Redesigning a minibinder against S-adenosylmethionine decarboxylase

Target, the enzyme from a Paracoccaceae bacterium (possibly one domain of it): MHSHILLKATLDASNPLLTNTVFGSSFLIEWIRMNGMNIIGKPVMHKFETQKDCVNKPGGISGIALLCESHVSIHTYPEIQTIYADMFSCKILDKEKNLSFIKRYEPKSMDFDLIFRN

Starting binder, 92 residues: NKVLEEFKKLLEEAEKKGYKAIAGALYYAIGKESKDEEAKKKGLKIFDEFKDIEDAMNISKEEKELAEKILSLAEEVKSDEFIKSVLRLLIN

Co-folded model of the target and the binder:
């Protein structure tokens, strides 16, 4: 059985998750660890320049981390103060623990889905 | 504010010793505690200068000990999760 968390959240414009790769990396690593999983290596992060890398993400970040049979990712869009993140895991994830973790990062609103694949 | 004074003392030490990640964390923490947006932005800018998380975590044992002290103070004043998360990574 696998679990998939799908997250869309709006954040305050000053929220460092929107633009800072170090804060983005720490979010991904801590999200993995709170679910009792271990990252393989470090997150791969990219920060987008305002004009050249991607027209939809000026100043944003993208990141992904690998686990044994799993991954976690984030994509941020500072101009619309939005993040999209997901976690695909071979573990059965706890909805309330993951909601509590995400809420510590102060979202203004969120769409959170937990889907199970048998 | 005793914690804010301690942050400022640690910042002076970090700047003298060139402890960049520690200085970044302290600027951010001072900015949050004193509602100083310029100090907070300075901390964020310092973290933007690292190439990646591995570069930011490439710190000495003394820097890790300072990060532990800063984390304890940040928990005491219930600072935000963003800086506490980064400090936990620096310690490991």
């Amino acid at each position: 059985m696998h679990s998939h968390i799908l997250l869309k959240a709006t954040l305050d414009a000053s929220n460092p998750l929107l633009t800072n790769t170090v804060f983005g990396s720490s979010f991904l690593i801590e999200w993995i660890r709170m679910n009792g999983m271990n990252i393989i290596g470090k997150p791969v992060m990219h920060k987008f320049e305002t004009q050249k890398d991607c027209v939809n993400k000026p100043g944003g970040i993208s990141g992904i981390a690998l686990l044994c049979e799993s991954h976690v990712s984030i994509h941020t869009y500072p101009e619309i103060q939005t993040i999209y993140a997901d976690m695909f895991s071979c573990k059965i994830l706890d909805k309330e623990k993951n909601l509590s973790f995400i809420k510590r990062y102060e979202p203004k609103s969120m769409d959170f889905d937990l889907i199970f694949r048998n | 504010n005793k914690v804010l004074e301690e942050f400022k003392k640690l910042l002076e030490e970090a700047e003298k010793k060139g402890y960049k990640a520690i200085a970044g964390a302290l600027y951010y923490a001072i900015g949050k505690e004193s509602k100083d947006e310029e100090a907070k932005k300075k901390g964020l800018k310092i973290f933007d200068e690292f190439k990646d998380i591995e570069d930011a975590m490439n710190i000495s044992k003394e820097e890790k000990e300072l990060a532990e002290k800063i984390l304890s103070l940040a928990e005491e004043v219930k600072s935000d999760e963003f800086i506490k998360s980064v400090l936990r990574l620096l310690i490991n």

The target site was mostly helical, with a nonpolar patch at Pro16, Val22 and Phe23. Around it lay the target's Ser25, Ser26, Ile29, Glu30, Arg33, Arg104 and Tyr105, with Asn15, Asn20 and Lys42 in loops. All structures and binding changes here were computed, with nothing measured at the bench. Each step mutated the incumbent, meaning the best binder so far, and was compared with it.

Step 1. Phenylalanine went in place of Tyr28, which rested on target Phe23, and lysine in place of Leu89, which lay against target Ser26 and Ile29. Predicted affinity was far lower. The variant could not be placed reliably, so no contacts explained the loss, though repulsion between Lys89 and target Arg33 was conceivable.

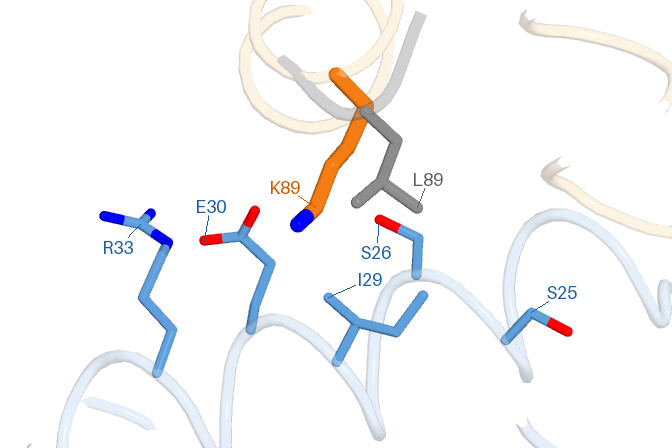
Lysine in place of Leu89 near target Ser26, Ile29, Glu30 and Arg33, with the old side chain gray, the new one orange and target residues blue. Here and below, any dashes link polar atoms that lie close in one sampled model; the text goes by what most predictions agree on, which may be fewer bonds.

Step 2. This step put phenylalanine in place of Tyr19, a loop residue with no stable target contact, and asparagine in place of Leu89, the helical neighbor of target Ser26 and Ile29. The variant was superior by the score and became the incumbent. Asn89 hydrogen-bonded to target Glu30 and Arg33, while Phe19 stayed off the interface. An amide both donates and accepts hydrogen bonds, which plausibly suited this mixed-charge edge, although neither mutation was tested alone.

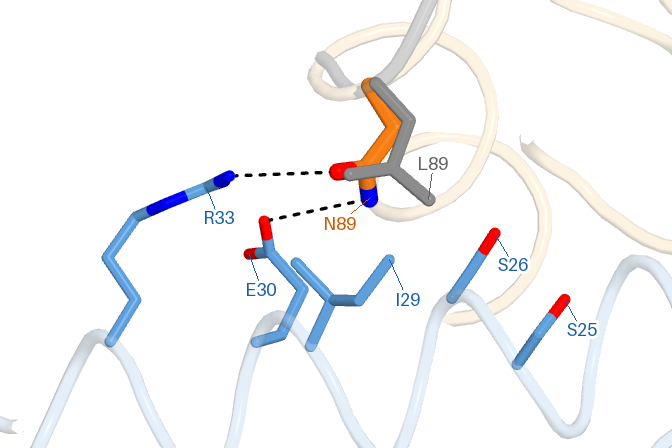
Asparagine in place of Leu89, with target Ile29, Glu30 and Arg33.

Step 3. Three mutations came together: aspartate in place of Tyr28, leucine in place of Phe47 and arginine in place of Lys51. The two rings had covered target Pro16, Val22 and Phe23, and Lys51 made a backbone hydrogen bond to target Thr21. Predicted affinity fell a long way. Leu47 and Arg51 kept those contacts, but Asp28 set a charge against target Phe23 and Arg51 approached the likewise positive target Lys42. Either could have been costly.

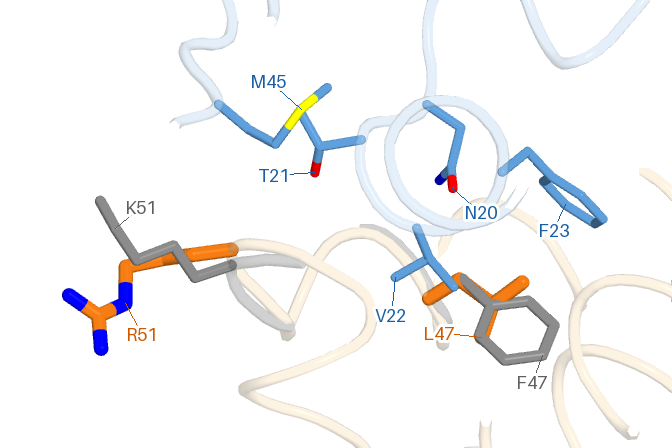
Leucine in place of Phe47 and arginine in place of Lys51, with target Thr21, Val22 and Phe23.

Step 4. Leucine in place of Phe50, which grazed target Thr21 and Val22, was paired with glutamate in place of Asp80, which brushed target Glu106. By the score, this was far inferior. Neither new residue held a contact, and the backbone hydrogen bonds from binder Lys51 and Ile53 to target Thr21 and Ser25 disappeared. Phe50 may have braced that stretch of the binder.

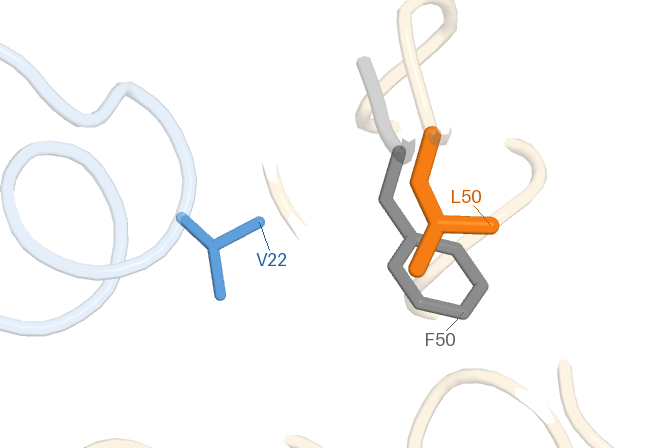
Leucine in place of Phe50, with target Val22.

Step 5. Methionine was tried in place of Asp52, which formed a salt bridge with target Lys42 and touched target Met45, along with tyrosine in place of Ile83, at the fringe of target Phe23. Predicted affinity was much lower, and no dependable binding arrangement emerged. Losing the charge pair or crowding the binder's helix with a ring were possible causes.

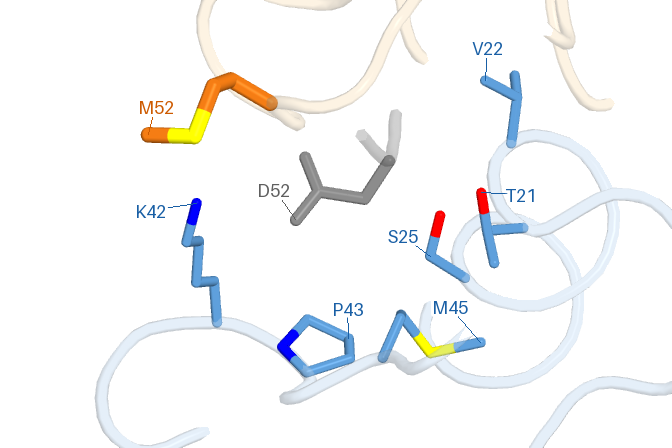
Methionine in place of Asp52, overlaid on the earlier pose, with target Lys42 and Met45.

Step 6. Next came serine in place of Glu37, which had no lasting target contact, and glycine in place of Ile83, which only skimmed target Phe23. The result was greatly inferior by the score. Neither replacement engaged the target, and binder Ile53 lost target Val22 and Ser25. Glycine tends to destabilize helices, so the damage may have begun within the binder.

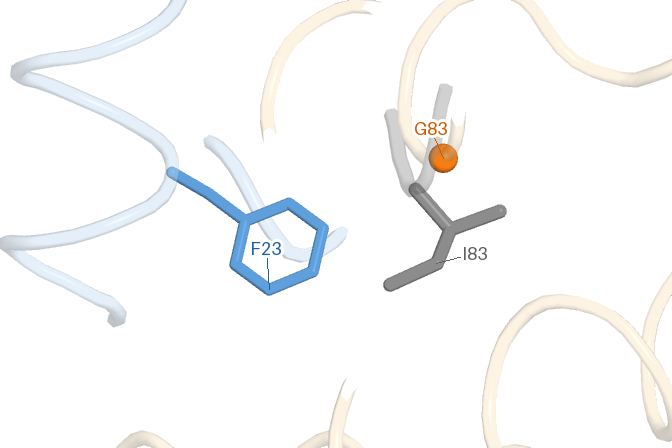
Glycine in place of Ile83, with target Phe23.

Step 7. The variant had asparagine in place of Asp52, isoleucine in place of Val86 and glutamate in place of Asn89. The originals had met target Lys42 and Met45, Val22 and Phe23, and Glu30 and Arg33, respectively. Predicted affinity dropped sharply. Ile86 kept its packing, while Asn52 lost the salt bridge. Glu89 paired with target Arg33 but sat near target Glu30, a repulsion that probably offset the attraction.

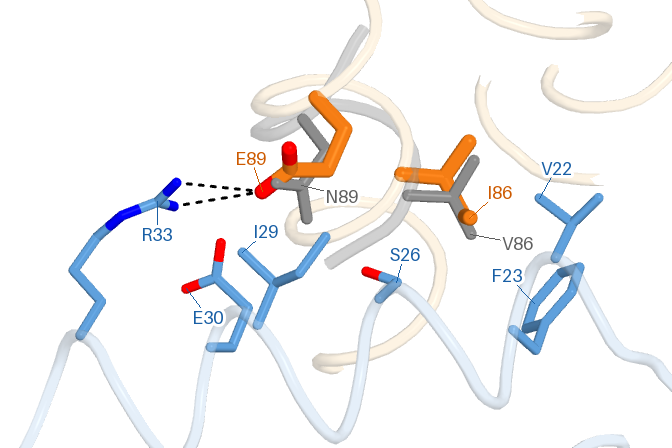
Glutamate in place of Asn89 and isoleucine in place of Val86, with target Val22, Phe23, Glu30 and Arg33.

Step 8. Aspartate went in place of both Glu37, off the interface, and Glu54, which leaned on target Lys42, with alanine in place of Val86, over target Val22 and Phe23. This proved far inferior by the score. Asp54 gained a salt bridge to target Lys42, but Ala86 no longer reached target Val22. Thinner nonpolar packing, or aspartate's poor fit in helices, may have outweighed the new pair.

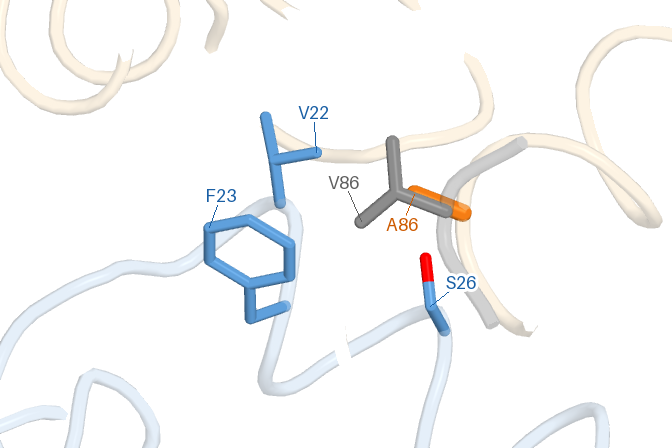
Alanine in place of Val86, with target Val22 and Phe23.

Step 9. Leucine in place of Ala39, which had no steady partner, came with asparagine in place of both Asp52 and Phe82. Asp52 had been paired with target Lys42, and Phe82 had covered target Asn15, Pro16, Phe23 and Tyr105. Predicted affinity was far higher, and all three were carried forward. Asn82 hydrogen-bonded to target Asn15 while still touching the other three, so a compact amide seemed to suit this partly polar spot. Asn52 bonded to the backbone of target Pro43, binder Asp55 took over target Lys42, and Leu39 made no stable contact. Credit could not be divided among the mutations.

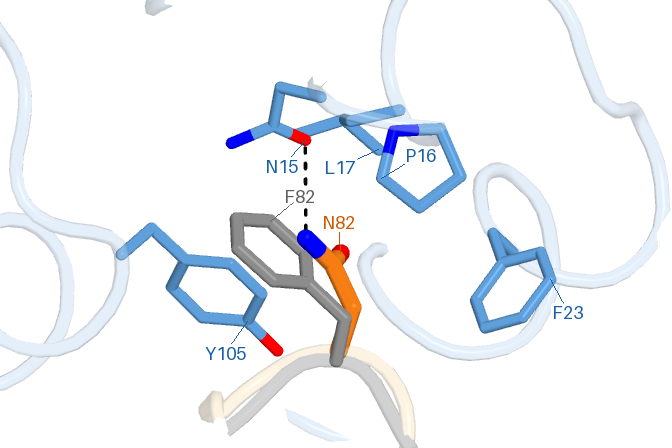
Asparagine in place of Phe82, with target Asn15, Pro16, Phe23 and Tyr105.

Step 10. Valine stood in place of Phe47, which lay across target Val22 and Phe23, and leucine in place of Asn52, the partner of target Pro43. The pair was inferior by the score, by a wide margin. Both new residues settled on target Val22, the Pro43 bond vanished, and binder positions 47 and 28 both lost target Phe23. Uncovering that ring was a likely cost.

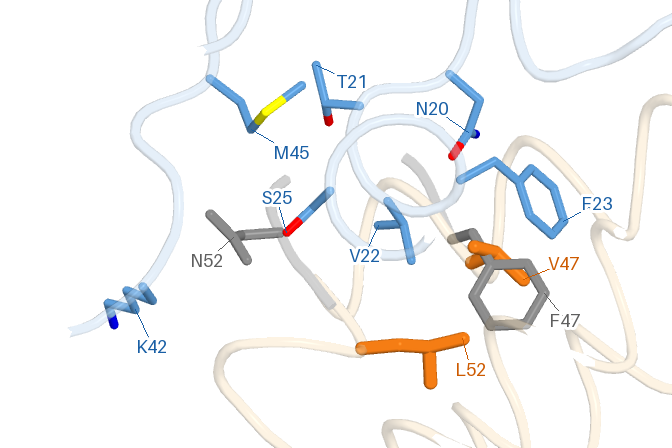
Valine in place of Phe47 and leucine in place of Asn52, with target Val22, Phe23 and Lys42.

Step 11. This step used methionine in place of Tyr28, on target Pro16 and Phe23, aspartate in place of Asn52, bonded to target Pro43, and lysine in place of Met57, off the interface. Predicted affinity was higher, making this the incumbent. Met28 kept both contacts, Asp52 reclaimed target Lys42 from binder Asp55, and Lys57 stayed clear of the target. Binder Leu44 added contacts with target Pro16 and Asn20, perhaps because flexible methionine let it settle closer.

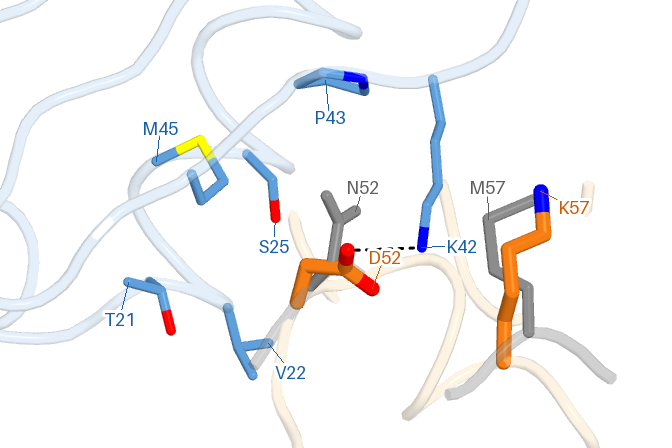
Aspartate in place of Asn52 and lysine in place of Met57, with target Lys42, Pro43 and Met45.

Step 12. The mutations were glycine in place of Lys51, serine in place of Ile53 and phenylalanine in place of Asn82. Lys51 had bonded to target Thr21, Ile53 had packed against target Val22, Ser25 and Ser26, and Asn82 had bonded to target Asn15. Predicted affinity came out much lower. Gly51 merely grazed target Val22, Ser53 lost contact, and Phe82 packed without the hydrogen bond. The losses were probably cumulative.

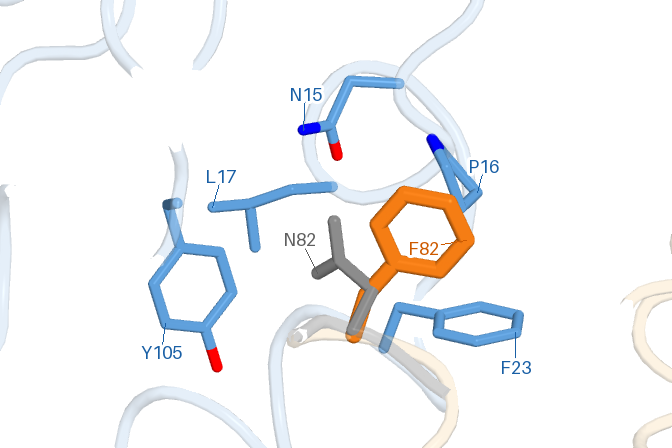
Phenylalanine in place of Asn82, with target Asn15, Pro16, Phe23 and Tyr105.

Step 13. Histidine went in place of Phe47, asparagine in place of Phe50 and glutamine in place of Asn82. Phe47 had covered target Val22 and Phe23, Phe50 had brushed Thr21 and Val22, and Asn82 had met Asn15, Pro16, Phe23 and Tyr105. The variant was far inferior by the score. It docked differently, with none of the three in steady contact, plausibly because two nonpolar rings had become polar.

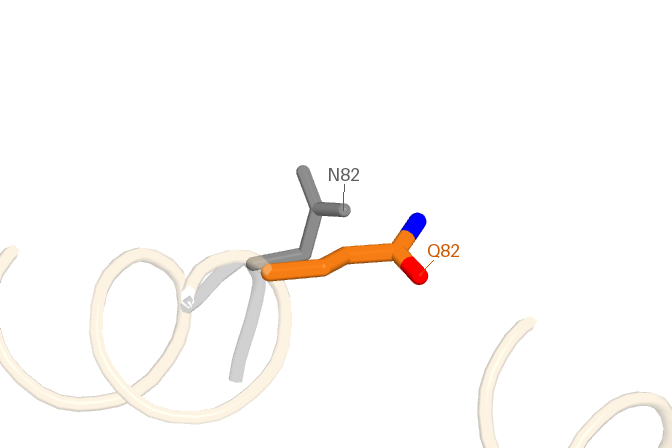
Glutamine in place of Asn82, with the earlier binder overlaid on the new pose and no target residue near enough to draw.

Step 14. Alanine in place of Glu54, beside target Lys42, was combined with isoleucine in place of Val86, on target Phe23 and Ser26, and phenylalanine in place of Asn92, just reaching target Arg33. Predicted affinity was essentially unchanged, and the incumbent stayed. Ile86 packed against target Val22 and Phe23, while Ala54 and Phe92 made only glancing contacts. These substitutions seemed tolerated, unless their effects cancelled.

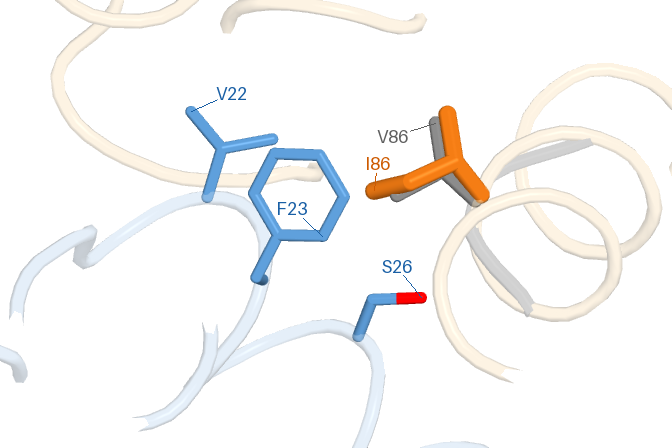
Isoleucine in place of Val86, with target Val22, Phe23 and Ser26.

Step 15. Aspartate was put in place of Glu81, which lay against target Arg104 and Tyr105 and formed a salt bridge with the arginine. With it came isoleucine in place of Val86, on target Phe23, and leucine in place of Asn92, near target Arg33. By the score the variant was inferior. Asp81 kept its contacts and added a backbone hydrogen bond, Ile86 again reached target Val22, and Leu92 packed against target Arg33. Those contacts did not explain the decline, though binder Asp80 now sat near the like charge of target Glu106.

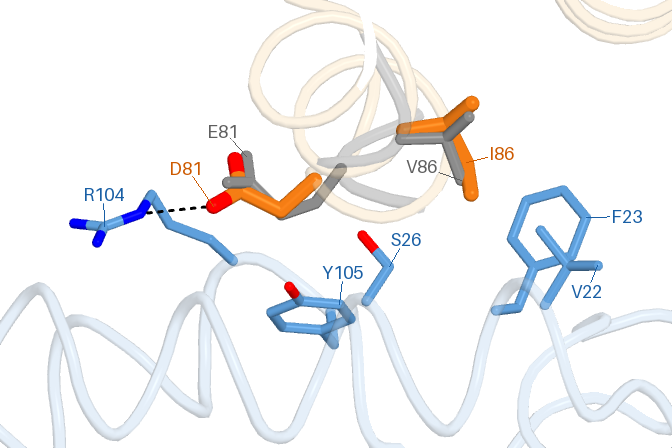
Aspartate in place of Glu81 and isoleucine in place of Val86, with target Phe23, Arg104 and Tyr105.

Step 16. Leucine went in place of both Lys40, which brushed target Ser14, and Glu81, the partner of target Arg104, with isoleucine in place of Val86, on target Phe23. Predicted affinity was far lower. Leu40 lost contact, Ile86 packed as in the previous step, and binder Asn89 released target Arg33. Leu81 touched target Phe101, Arg104 and Tyr105, but that packing apparently could not replace the salt bridge.

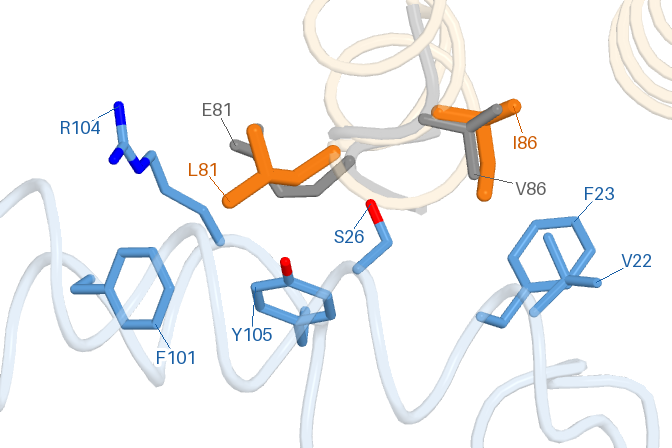
Leucine in place of Glu81 and isoleucine in place of Val86, with target Phe23, Phe101, Arg104 and Tyr105.

Step 17. Leucine in place of Asp52, paired with target Lys42, accompanied glutamine in place of Ser85, hydrogen-bonded to target Ser26. The outcome was much inferior by the score. Leu52 found no stable partner, and Gln85 rested on target Glu30 instead. Two polar links were gone, and glutamine was perhaps too long for the space beside target Ser26.

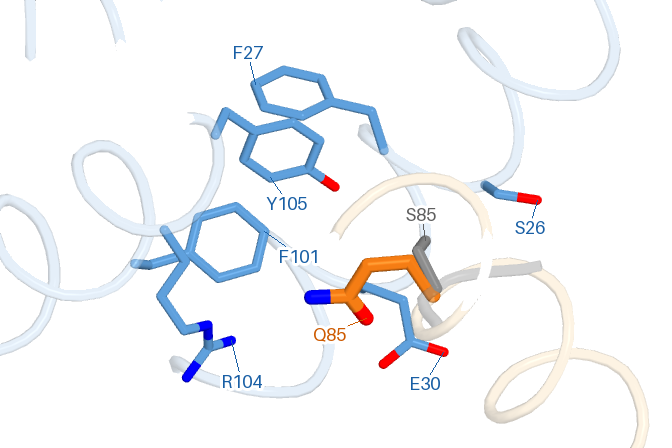
Glutamine in place of Ser85, with target Ser26 and Glu30.

Step 18. Serine went in place of Ile53, and glutamate in place of both Ser85 and Asn89. All three had touched target Ser26, with Ile53 also on target Val22 and Ser25, and Asn89 bonded to target Arg33. Predicted affinity fell steeply. The binder shifted to another pose, with none of the replacements holding contact. Two acids facing target Glu30, plus the loss of isoleucine's packing, could have displaced it.

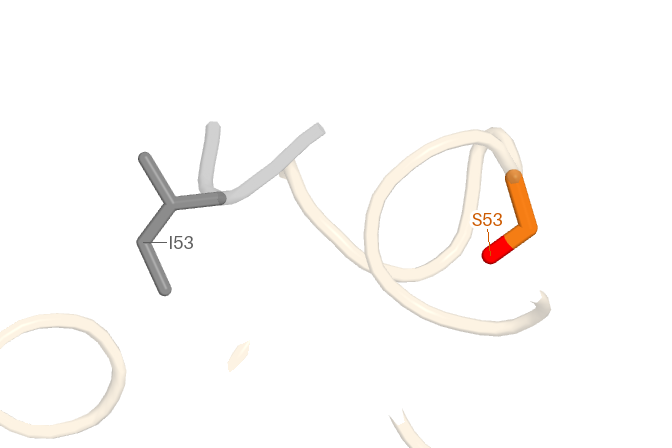
Serine in place of Ile53, with the earlier binder overlaid on the new pose and no target residue near enough to draw.

The best design overall came from step 11, with a confidently modelled interface and far higher predicted affinity than the start. It carried Phe19, Met28, Leu39, Lys57, Asn82 and Asn89, with position 52 back at aspartate.

Final sequence: NKVLEEFKKLLEEAEKKGFKAIAGALYMAIGKESKDEELKKKGLKIFDEFKDIEDAKNISKEEKELAEKILSLAEEVKSDENIKSVLRNLIN

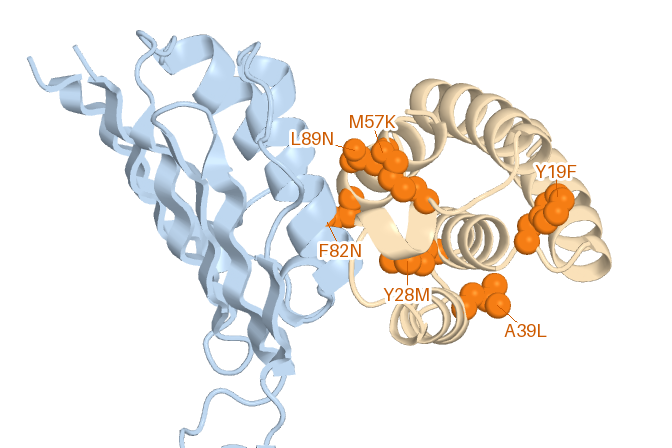
The final complex, with the target pale blue, the binder pale orange and side chains that differ from the start as orange spheres.

The predictions favored nonpolar cover for target Pro16, Val22 and Phe23, supplied by binder Met28, Leu44, Phe47, Ile53 and valine or isoleucine at 86. Around that core they favored compact polar binder residues: Asn82 for target Asn15, Ser85 for target Ser26, and Asn89 for target Ser26 and Arg33. Binder Asp48 bonded to target Asn20, and the backbone at binder positions 51 and 53 to target Thr21 and Ser25. Charges were best matched, with binder Asp52 or nearby Asp55 at target Lys42, Glu81 at target Arg104, and Arg88 at target Glu30.

The predictions argued against smaller or polar residues at binder positions 47 and 53, charges at 28 or 89, longer side chains at 85, nonpolar ones at 52 or 81, and replacing the supporting Phe50 or Ile83. Because every step combined mutations, these preferences remained inferences.